Designing a nanobody against PqqD

The target is coenzyme PQQ synthesis protein D (PqqD) from Bacillales.

Target sequence: MTNVYLAEQQITQSPDSIVSDMNGEKVMFSIASGKYYNLGLIGGRIWELIATPTTARELVEKLLQEYNVSRTACEEQVDAFLRRLHQESLIEVRNLEAHR

Starting nanobody, numbered sequentially rather than by an antibody scheme: QVQLQESGGGLVQAGGSLRLSCAASGRTSSIKNMGWFRQAPGKEREFVATVVWSIGFTVYADFVKGRFTLSRDNAKNMVYLQMNSLKPEDTAVYYCGATSTYFSFTDPEEFDYWGQGTQVTVSS

In silico complex, binder last:
Amino acid sequence: MTNVYLAEQQITQSPDSIVSDMNGEKVMFSIASGKYYNLGLIGGRIWELIATPTTARELVEKLLQEYNVSRTACEEQVDAFLRRLHQESLIEVRNLEAHR
Amino acid sequence: QVQLQESGGGLVQAGGSLRLSCAASGRTSSIKNMGWFRQAPGKEREFVATVVWSIGFTVYADFVKGRFTLSRDNAKNMVYLQMNSLKPEDTAVYYCGATSTYFSFTDPEEFDYWGQGTQVTVSS
């Protein structure tokens, strides 16, 4: 359930990534890690959506409008994808309660 | 569910060339990334060249420096590695790898399927 992991946190792209877009499928290179990432089609769309600060809840709602998937599957896949991005330091996470 | 078989290894002189082949069989429609890694004795398996299967986007390790070329044949589920200007430091067992998941495609820990490996030995 995405609410617990990143429920009220805003998510945005970390700087210094280079992205190639090939008909919506994205491949990304991180300067910090020196690694390439195959984001695919839906992962590439998530990447686009977090170009501006966005919560996991907002991501799920947007993807449900754009793709024919169940809410449960979408929540699980968004949660897993964001965890992978966070583990690789590819996203920045900001707690709304800690804002100034 | 995916089987990989390499061929084409052997012994060559420095400056020589070899062409490696990898055939995929089984549940090949699930493959997202595929390519080549190598492992020298006492070292960890390292990325050489990989491709995003759906779009053909290919990346190479820095040490390749234009000497190797990865190509694929979608119809036959094959990837090839043309290795030119070989150096003694290229001596290793070369493995074909594939994964059915997205995300990193240069990290061997992300690959689910491996071939048996083919030995490449470059003499000075």
């Amino acid at each position: 359930m995405t609410n617990v992991y990143l429920a009220e946190q805003q998510i945005t792209q970390s700087p210094d990534s280079i992205v190639s877009d090939m008909n919506g499928e994205k491949v990304m290179f991180s300067i910090a890690s020196g690694k390439y990432y195959n984001l695919g089609l839906i992962g590439g769309r998530i990447w686009e959506l977090i170009a501006t600060p966005t919560t996991a809840r907002e991501l799920v709602e947007k993807l449900l409008q754009e793709y024919n998937v169940s809410r449960t599957a979408c929540e699980e896949q968004v949660d897993a994808f964001l965890r992978r991005l966070h583990q690789e330091s590819l996203i920045e996470v900001r707690n709304l309660e800690a804002h100034r | 569910q995916v089987q990989l078989q390499e061929s084409g290894g052997g012994l060559v002189q420095a400056g020589g060339s070899l062409r490696l082949s990898c055939a995929a069989s089984g549940r090949t429609s699930s493959i997202k990334n595929m390519g080549w890694f190598r492992q020298a004795p006492g070292k960890e398996r390292e990325f050489v060249a990989t491709v995003v299967w759906s779009i053909g986007f290919t990346v190479y390790a820095d040490f390749v420096k234009g000497r190797f070329t990865l190509s694929r044949d979608n119809a036959k589920n094959m990837v090839y590695l043309q290795m030119n200007s070989l150096k003694p430091e290229d001596t290793a067992v070369y493995y074909c790898g594939a994964t059915s998941t997205y995300f990193s495609f240069t990290d061997p820990e992300e690959f689910d399927y491996w071939g048996q490996g083919t030995q490449v030995t470059v003499s000075s």

All structures and binding effects here are a model's predictions, not measurements.

Problem: In the starting nanobody, our baseline, CDR2's Ser54 hydrogen-bonds to target Glu25, and CDR3's Tyr102 rests against target Asn38 and Gly40. Should we worry that Ser54Lys with Tyr102Met might wreck binding?

Solution: Binding is indeed predicted to worsen. Lys54 forms a salt bridge with Glu25, but Met102 loses Asn38, and binder Glu110 sits near the like-charged target Glu88. These costs may outweigh the bridge.

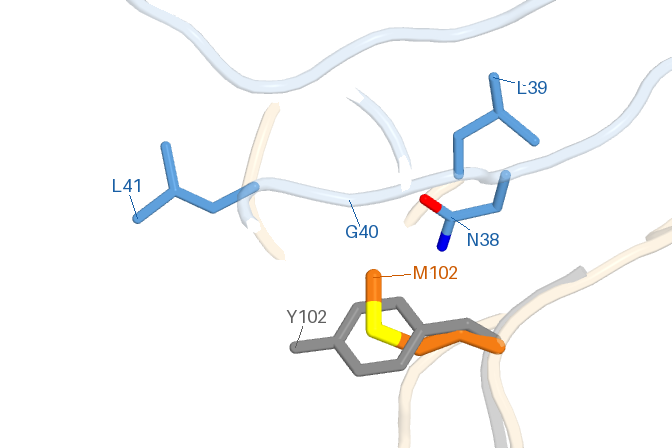
Tyr102Met beside target Asn38, Leu39, Gly40 and Leu41, with the old side chain gray, the new orange and the target blue. Here and below, any dashes link polar atoms that lie close in one sampled model; the text follows the consensus of the predictions, so the two can differ.

Problem: Binder Ile55 touches target Met22 and Glu25, while Phe105 lies against target Val27 and Tyr36 through Asn38. Are Ile55Thr, Tyr102Leu and Phe105Ala together predicted to improve, impair or maintain binding?

Solution: They are expected to improve it, and become the baseline. Thr55 keeps both partners and Leu102 keeps Asn38. Ala105 touches only Tyr36 but gains a backbone hydrogen bond to it. Removing the ring may let CDR3 settle against this strand, though no mutation can be credited alone.

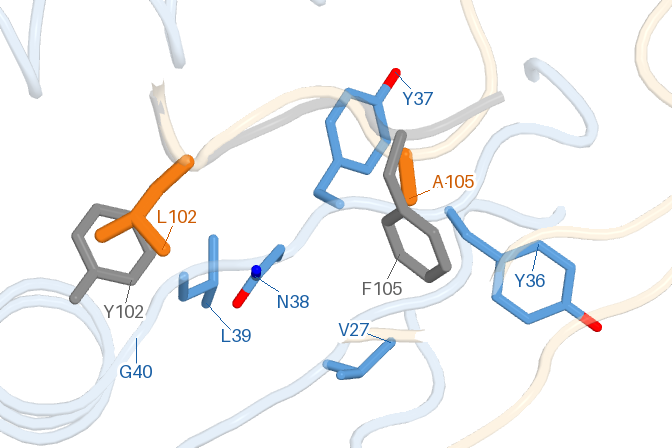
Phe105Ala and Tyr102Leu with target Val27 and Tyr36 through Gly40.

Problem: Binder Ser54 still bonds to target Glu25, while CDR3's Phe111 makes no lasting target contact. Would a candidate with Ser54Asp and Phe111Ala be preferred?

Solution: No, the baseline is predicted to bind far better, and no reliable complex emerges for the candidate. Aspartate may repel Glu25, or Phe111 may be needed to support the loop.

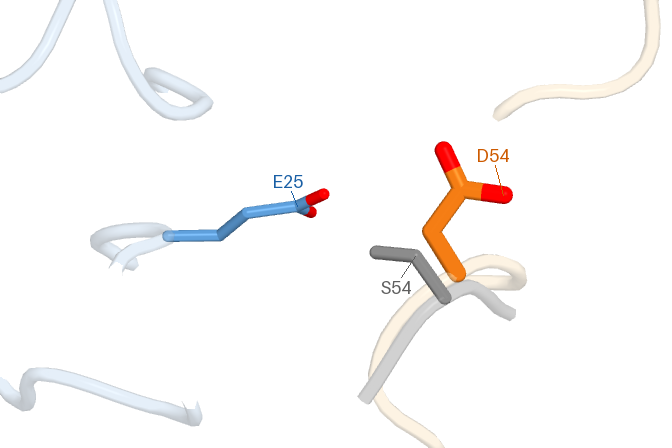
Ser54Asp beside target Glu25.

Problem: Binder Phe103 nestles among target Tyr37, Phe81, Arg84, Leu85 and Glu88, its backbone bonded to target Asn38. Ser104 only grazes target Tyr36. Are Phe103Asp and Ser104Phe cause for concern?

Solution: Yes, predicted binding is far worse, with no dependable docking. Putting a charge into a largely hydrophobic pocket is the likeliest cause.

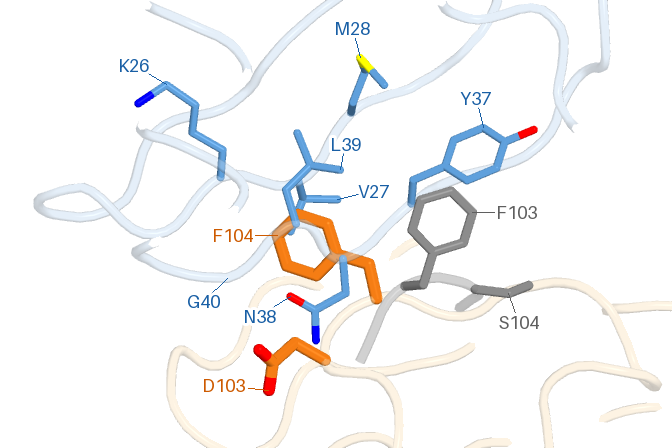
Phe103Asp and Ser104Phe laid onto the baseline's pose, with target Lys26 through Met28 and Tyr37 through Gly40.

Problem: Binder Thr106 touches target Tyr36 and hydrogen-bonds to its backbone, and Asp107 forms a salt bridge with target Lys35. What is your estimate for Thr106Met with Asp107Phe?

Solution: They are predicted to impair binding severely, leaving the placement uncertain. Neither greasy side chain can reproduce those polar interactions, which may be why.

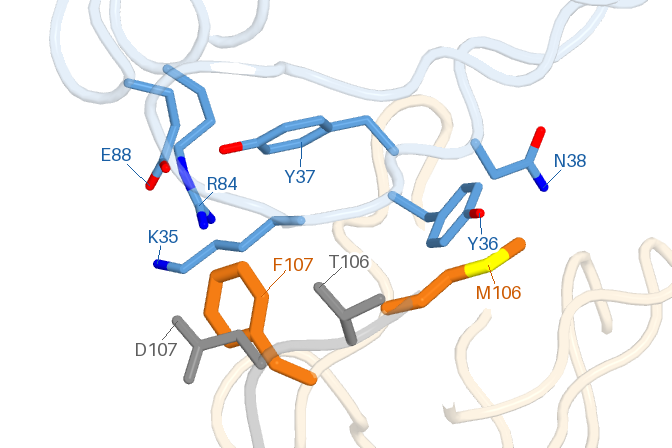
Thr106Met and Asp107Phe with target Lys35 through Asn38, Arg84 and Glu88.

Problem: Binder Ala105 and Thr106 both hold target Tyr36. Would Ala105Leu with Thr106Gln engage the target better?

Solution: Yes, this candidate is predicted to bind better and becomes the baseline. Leu105 gives up the backbone bond but spans target Tyr36, Tyr37 and Asn38. Gln106 keeps its bond to Tyr36 and reaches target Lys35, while Phe103 adds target Leu39. Fuller coverage of the strand probably helps.

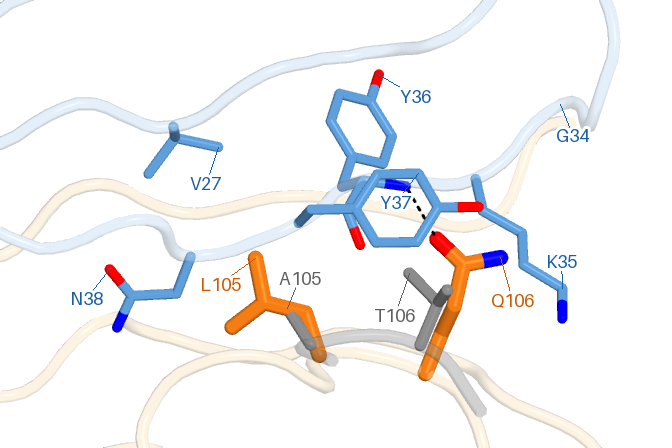
Ala105Leu and Thr106Gln with target Val27 and Gly34 through Asn38.

Problem: CDR2's Val52 leans on target Asn38, Phe103 fills its pocket, and Leu105 covers the strand. Should Val52Ser, Phe103Trp and Leu105His worry us?

Solution: Yes, binding is expected to be far worse, and the model finds no convincing arrangement. Tryptophan may crowd the pocket, while serine and histidine replace nonpolar packing with polar groups.

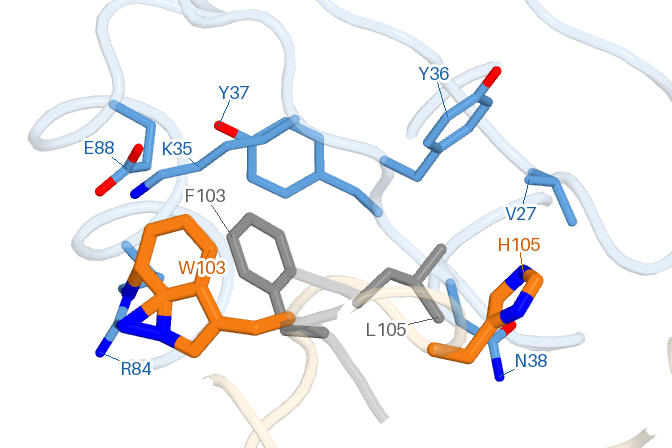
Phe103Trp and Leu105His with target Val27, Lys35 through Asn38, Arg84 and Glu88.

Problem: Binder Ser104 now has no consistent partner. Is Ser104Phe alone expected to improve, impair or maintain binding?

Solution: It is predicted to improve binding and joins the baseline. The ring lies against Arg84 and Glu88 on the target's helix, presumably covering the nonpolar stems of their side chains. Binder Phe57 also regains target Tyr36. This points to Phe103Asp as the trouble in the earlier pairing.

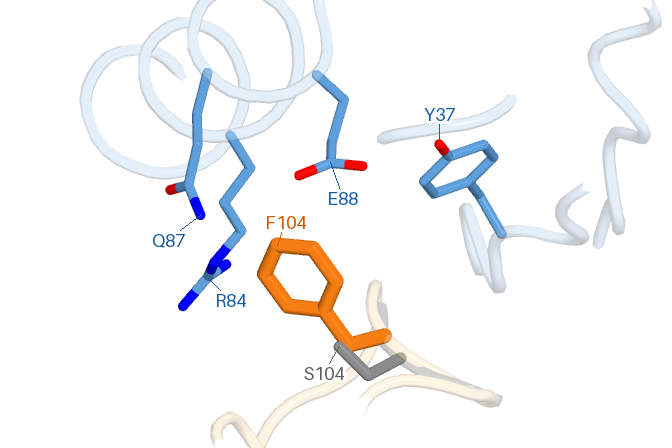
Ser104Phe with target Tyr37, Arg84, Gln87 and Glu88.

Problem: Binder Thr55 touches target Met22 and Glu25, and Phe103 sits between strand and helix. Would Thr55Ile with Phe103Met be preferred?

Solution: No, neither design is predicted to bind better, so the baseline stays. Ile55 keeps both contacts. Met103 loses target Leu39 and Glu88 but retains the remaining pocket contacts and backbone bond, while binder Leu102 picks up target Leu39 and Gly40. Flexible, hydrophobic methionine seems an adequate substitute.

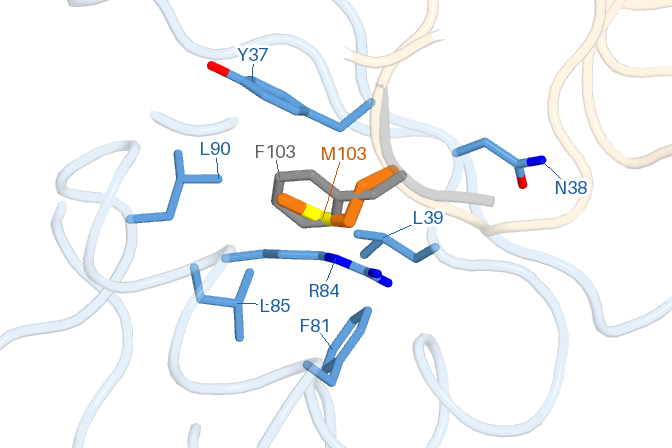
Phe103Met with target Tyr37 through Leu39, Phe81, Arg84, Leu85 and Leu90.

Problem: Binder Leu102, Phe103 and Leu105 all meet target Asn38, with Phe103 also in the pocket. Might Leu102Arg, Phe103Leu and Leu105Trp ruin binding?

Solution: Yes, the prediction is far worse, without a trustworthy complex. Added charge, a poorly filled pocket or excess bulk on the strand could each be responsible.

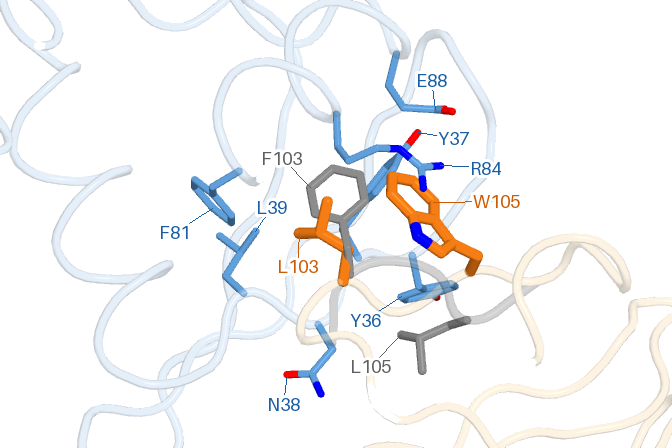
Phe103Leu and Leu105Trp with target Tyr36 through Leu39, Phe81, Arg84 and Glu88.

Problem: Binder Leu105 covers target Tyr36 through Asn38. Estimate the effect of Leu105Ser alone.

Solution: It is expected to impair binding drastically, and no settled pose is found. Alanine served in an earlier baseline, so small size is an incomplete explanation. A hydroxyl may be unwelcome here, or the altered loop may now depend on leucine.

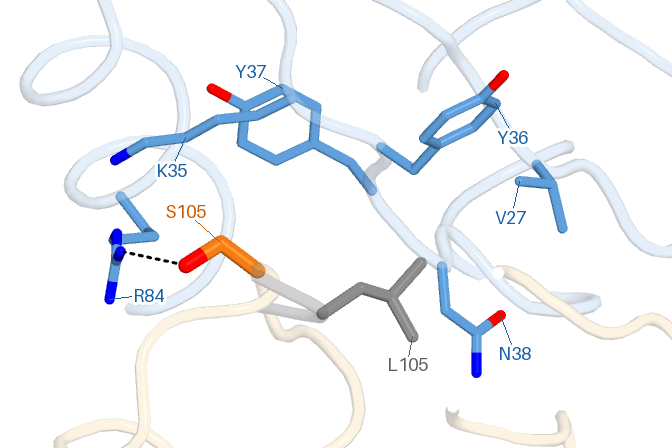
Leu105Ser with target Val27, Lys35 through Asn38 and Arg84.

Problem: Binder Asp107 pairs with target Lys35 but lies near the like-charged target Glu88. Would Asp107Glu be preferred?

Solution: No, predicted binding is about equal, and Asp107 stays. Glutamate keeps the salt bridge, suggesting that charge matters more than length.

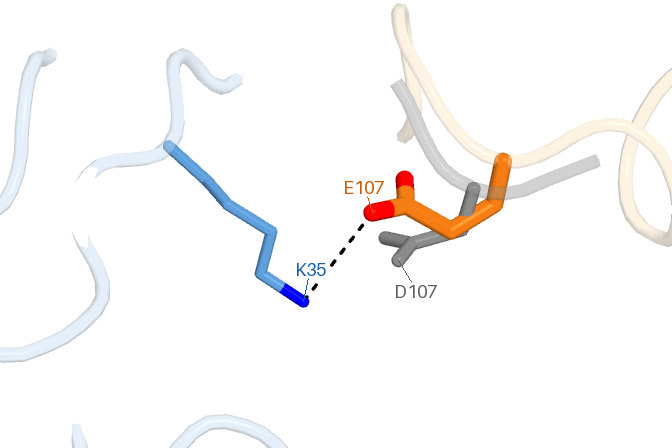
Asp107Glu beside target Lys35.

Problem: Binder Thr55 rests on target Met22 and Glu25. Should we be uneasy about Thr55Lys?

Solution: No, it seems to leave predicted binding alone, and the baseline stands. Lysine touches the same residues without forming a salt bridge to Glu25. This position appears tolerant.

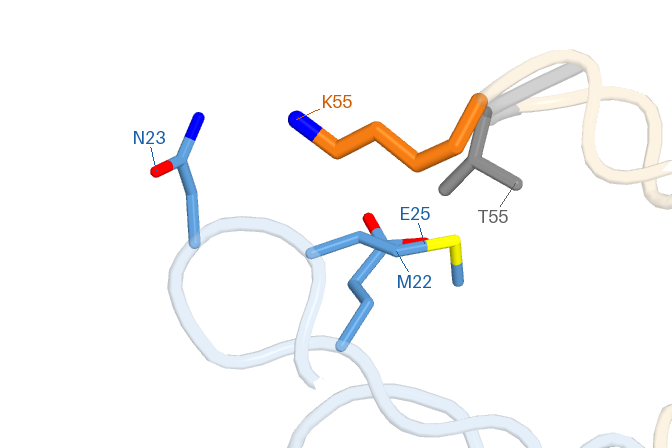
Thr55Lys with target Met22, Asn23 and Glu25.

Problem: CDR1's Asn33 hydrogen-bonds to target Asn38, Leu105 lies along the strand, and Gln106 bonds to target Tyr36's backbone. Are Asn33Gln, Leu105Ile and Gln106Ile expected to improve, impair or maintain binding?

Solution: They are predicted to impair it greatly, with no credible docking. Ile106 cannot make a side-chain hydrogen bond, Gln33 may overreach, and isoleucine's branching may fit poorly at 105. Their effects cannot be separated.

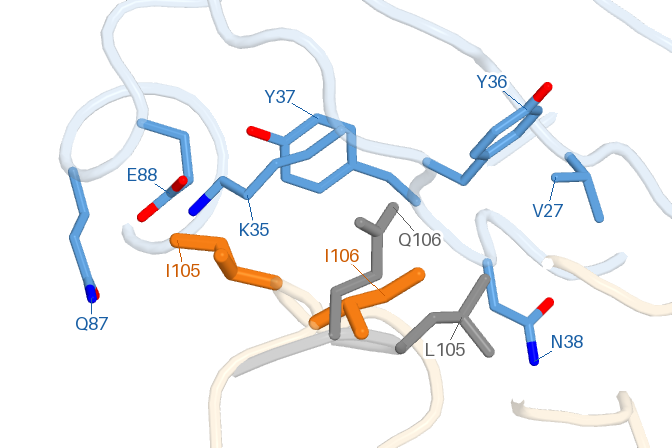
Leu105Ile and Gln106Ile laid onto the baseline's pose, with target Val27, Lys35 through Asn38, Gln87 and Glu88.

Problem: Binder Phe104 lies against target Arg84 and Glu88. Would Phe104Thr engage the target better?

Solution: No, the baseline is predicted to bind better. Threonine only brushes Arg84 and seems too short to cover the helix. A salt bridge from binder Glu110 to Arg84 evidently does not compensate.

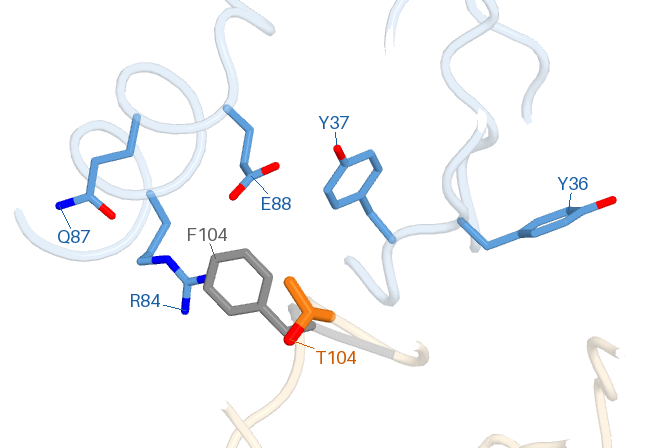
Phe104Thr with target Tyr36, Tyr37, Arg84, Gln87 and Glu88.

Problem: With binder Phe104 still against that helix, is Phe104Val a threat to binding?

Solution: Yes, binding is predicted to worsen sharply. Valine leaves the helix for target Lys35 and Tyr37, while Phe103 loses target Leu39 and Leu105 loses Tyr37. Hydrophobicity without reach seems insufficient, though the contacts do not fully explain why valine fares worse than threonine.

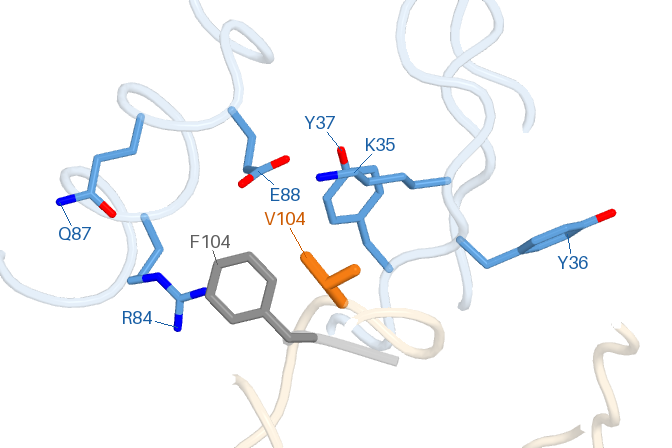
Phe104Val with target Lys35 through Tyr37, Arg84, Gln87 and Glu88.

The best design carries Ile55Thr, Tyr102Leu, Ser104Phe, Phe105Leu and Thr106Gln. It is predicted to bind far better than the starting nanobody, with a confidently modelled interface.

Final sequence: QVQLQESGGGLVQAGGSLRLSCAASGRTSSIKNMGWFRQAPGKEREFVATVVWSTGFTVYADFVKGRFTLSRDNAKNMVYLQMNSLKPEDTAVYYCGATSTLFFLQDPEEFDYWGQGTQVTVSS

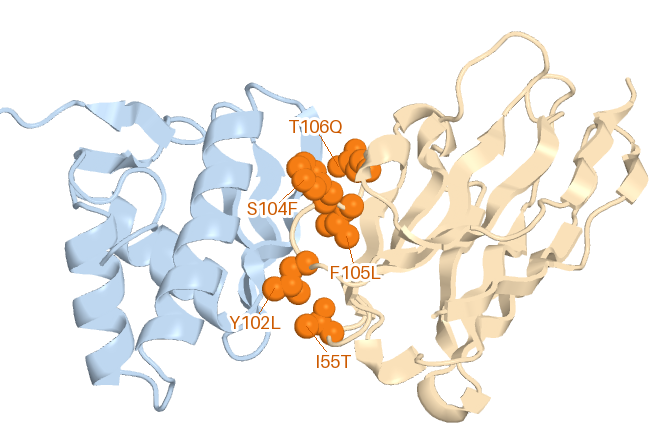
The final complex, target pale blue and binder pale orange, with side chains changed from the start as orange spheres.

So what does PqqD want? The predictions favor a CDR3 that covers the target's Lys35 to Leu39 strand and the neighboring helix. Binder position 103 suits phenylalanine, or perhaps methionine, in the pocket by target Tyr37, Phe81 and Leu85. Position 104 favors a broad ring against target Arg84 and Glu88, and 105 favors leucine on the strand. Position 106 suits a hydrogen-bonding side chain, and 107 an acid facing target Lys35. Binder Asn33, Val52 and Leu102 surround target Asn38, Ser54 bonds to target Glu25, and Phe57 and Val59 cover target Tyr36, while 55 accepts varied side chains.

The clearest things to avoid, by these predictions, are serine at 105 and short side chains at 104. Charge at 54 or 103, tryptophan at 103 or 105, and greasy replacements at 106 or 107 are also suspect, though each appears only alongside other mutations.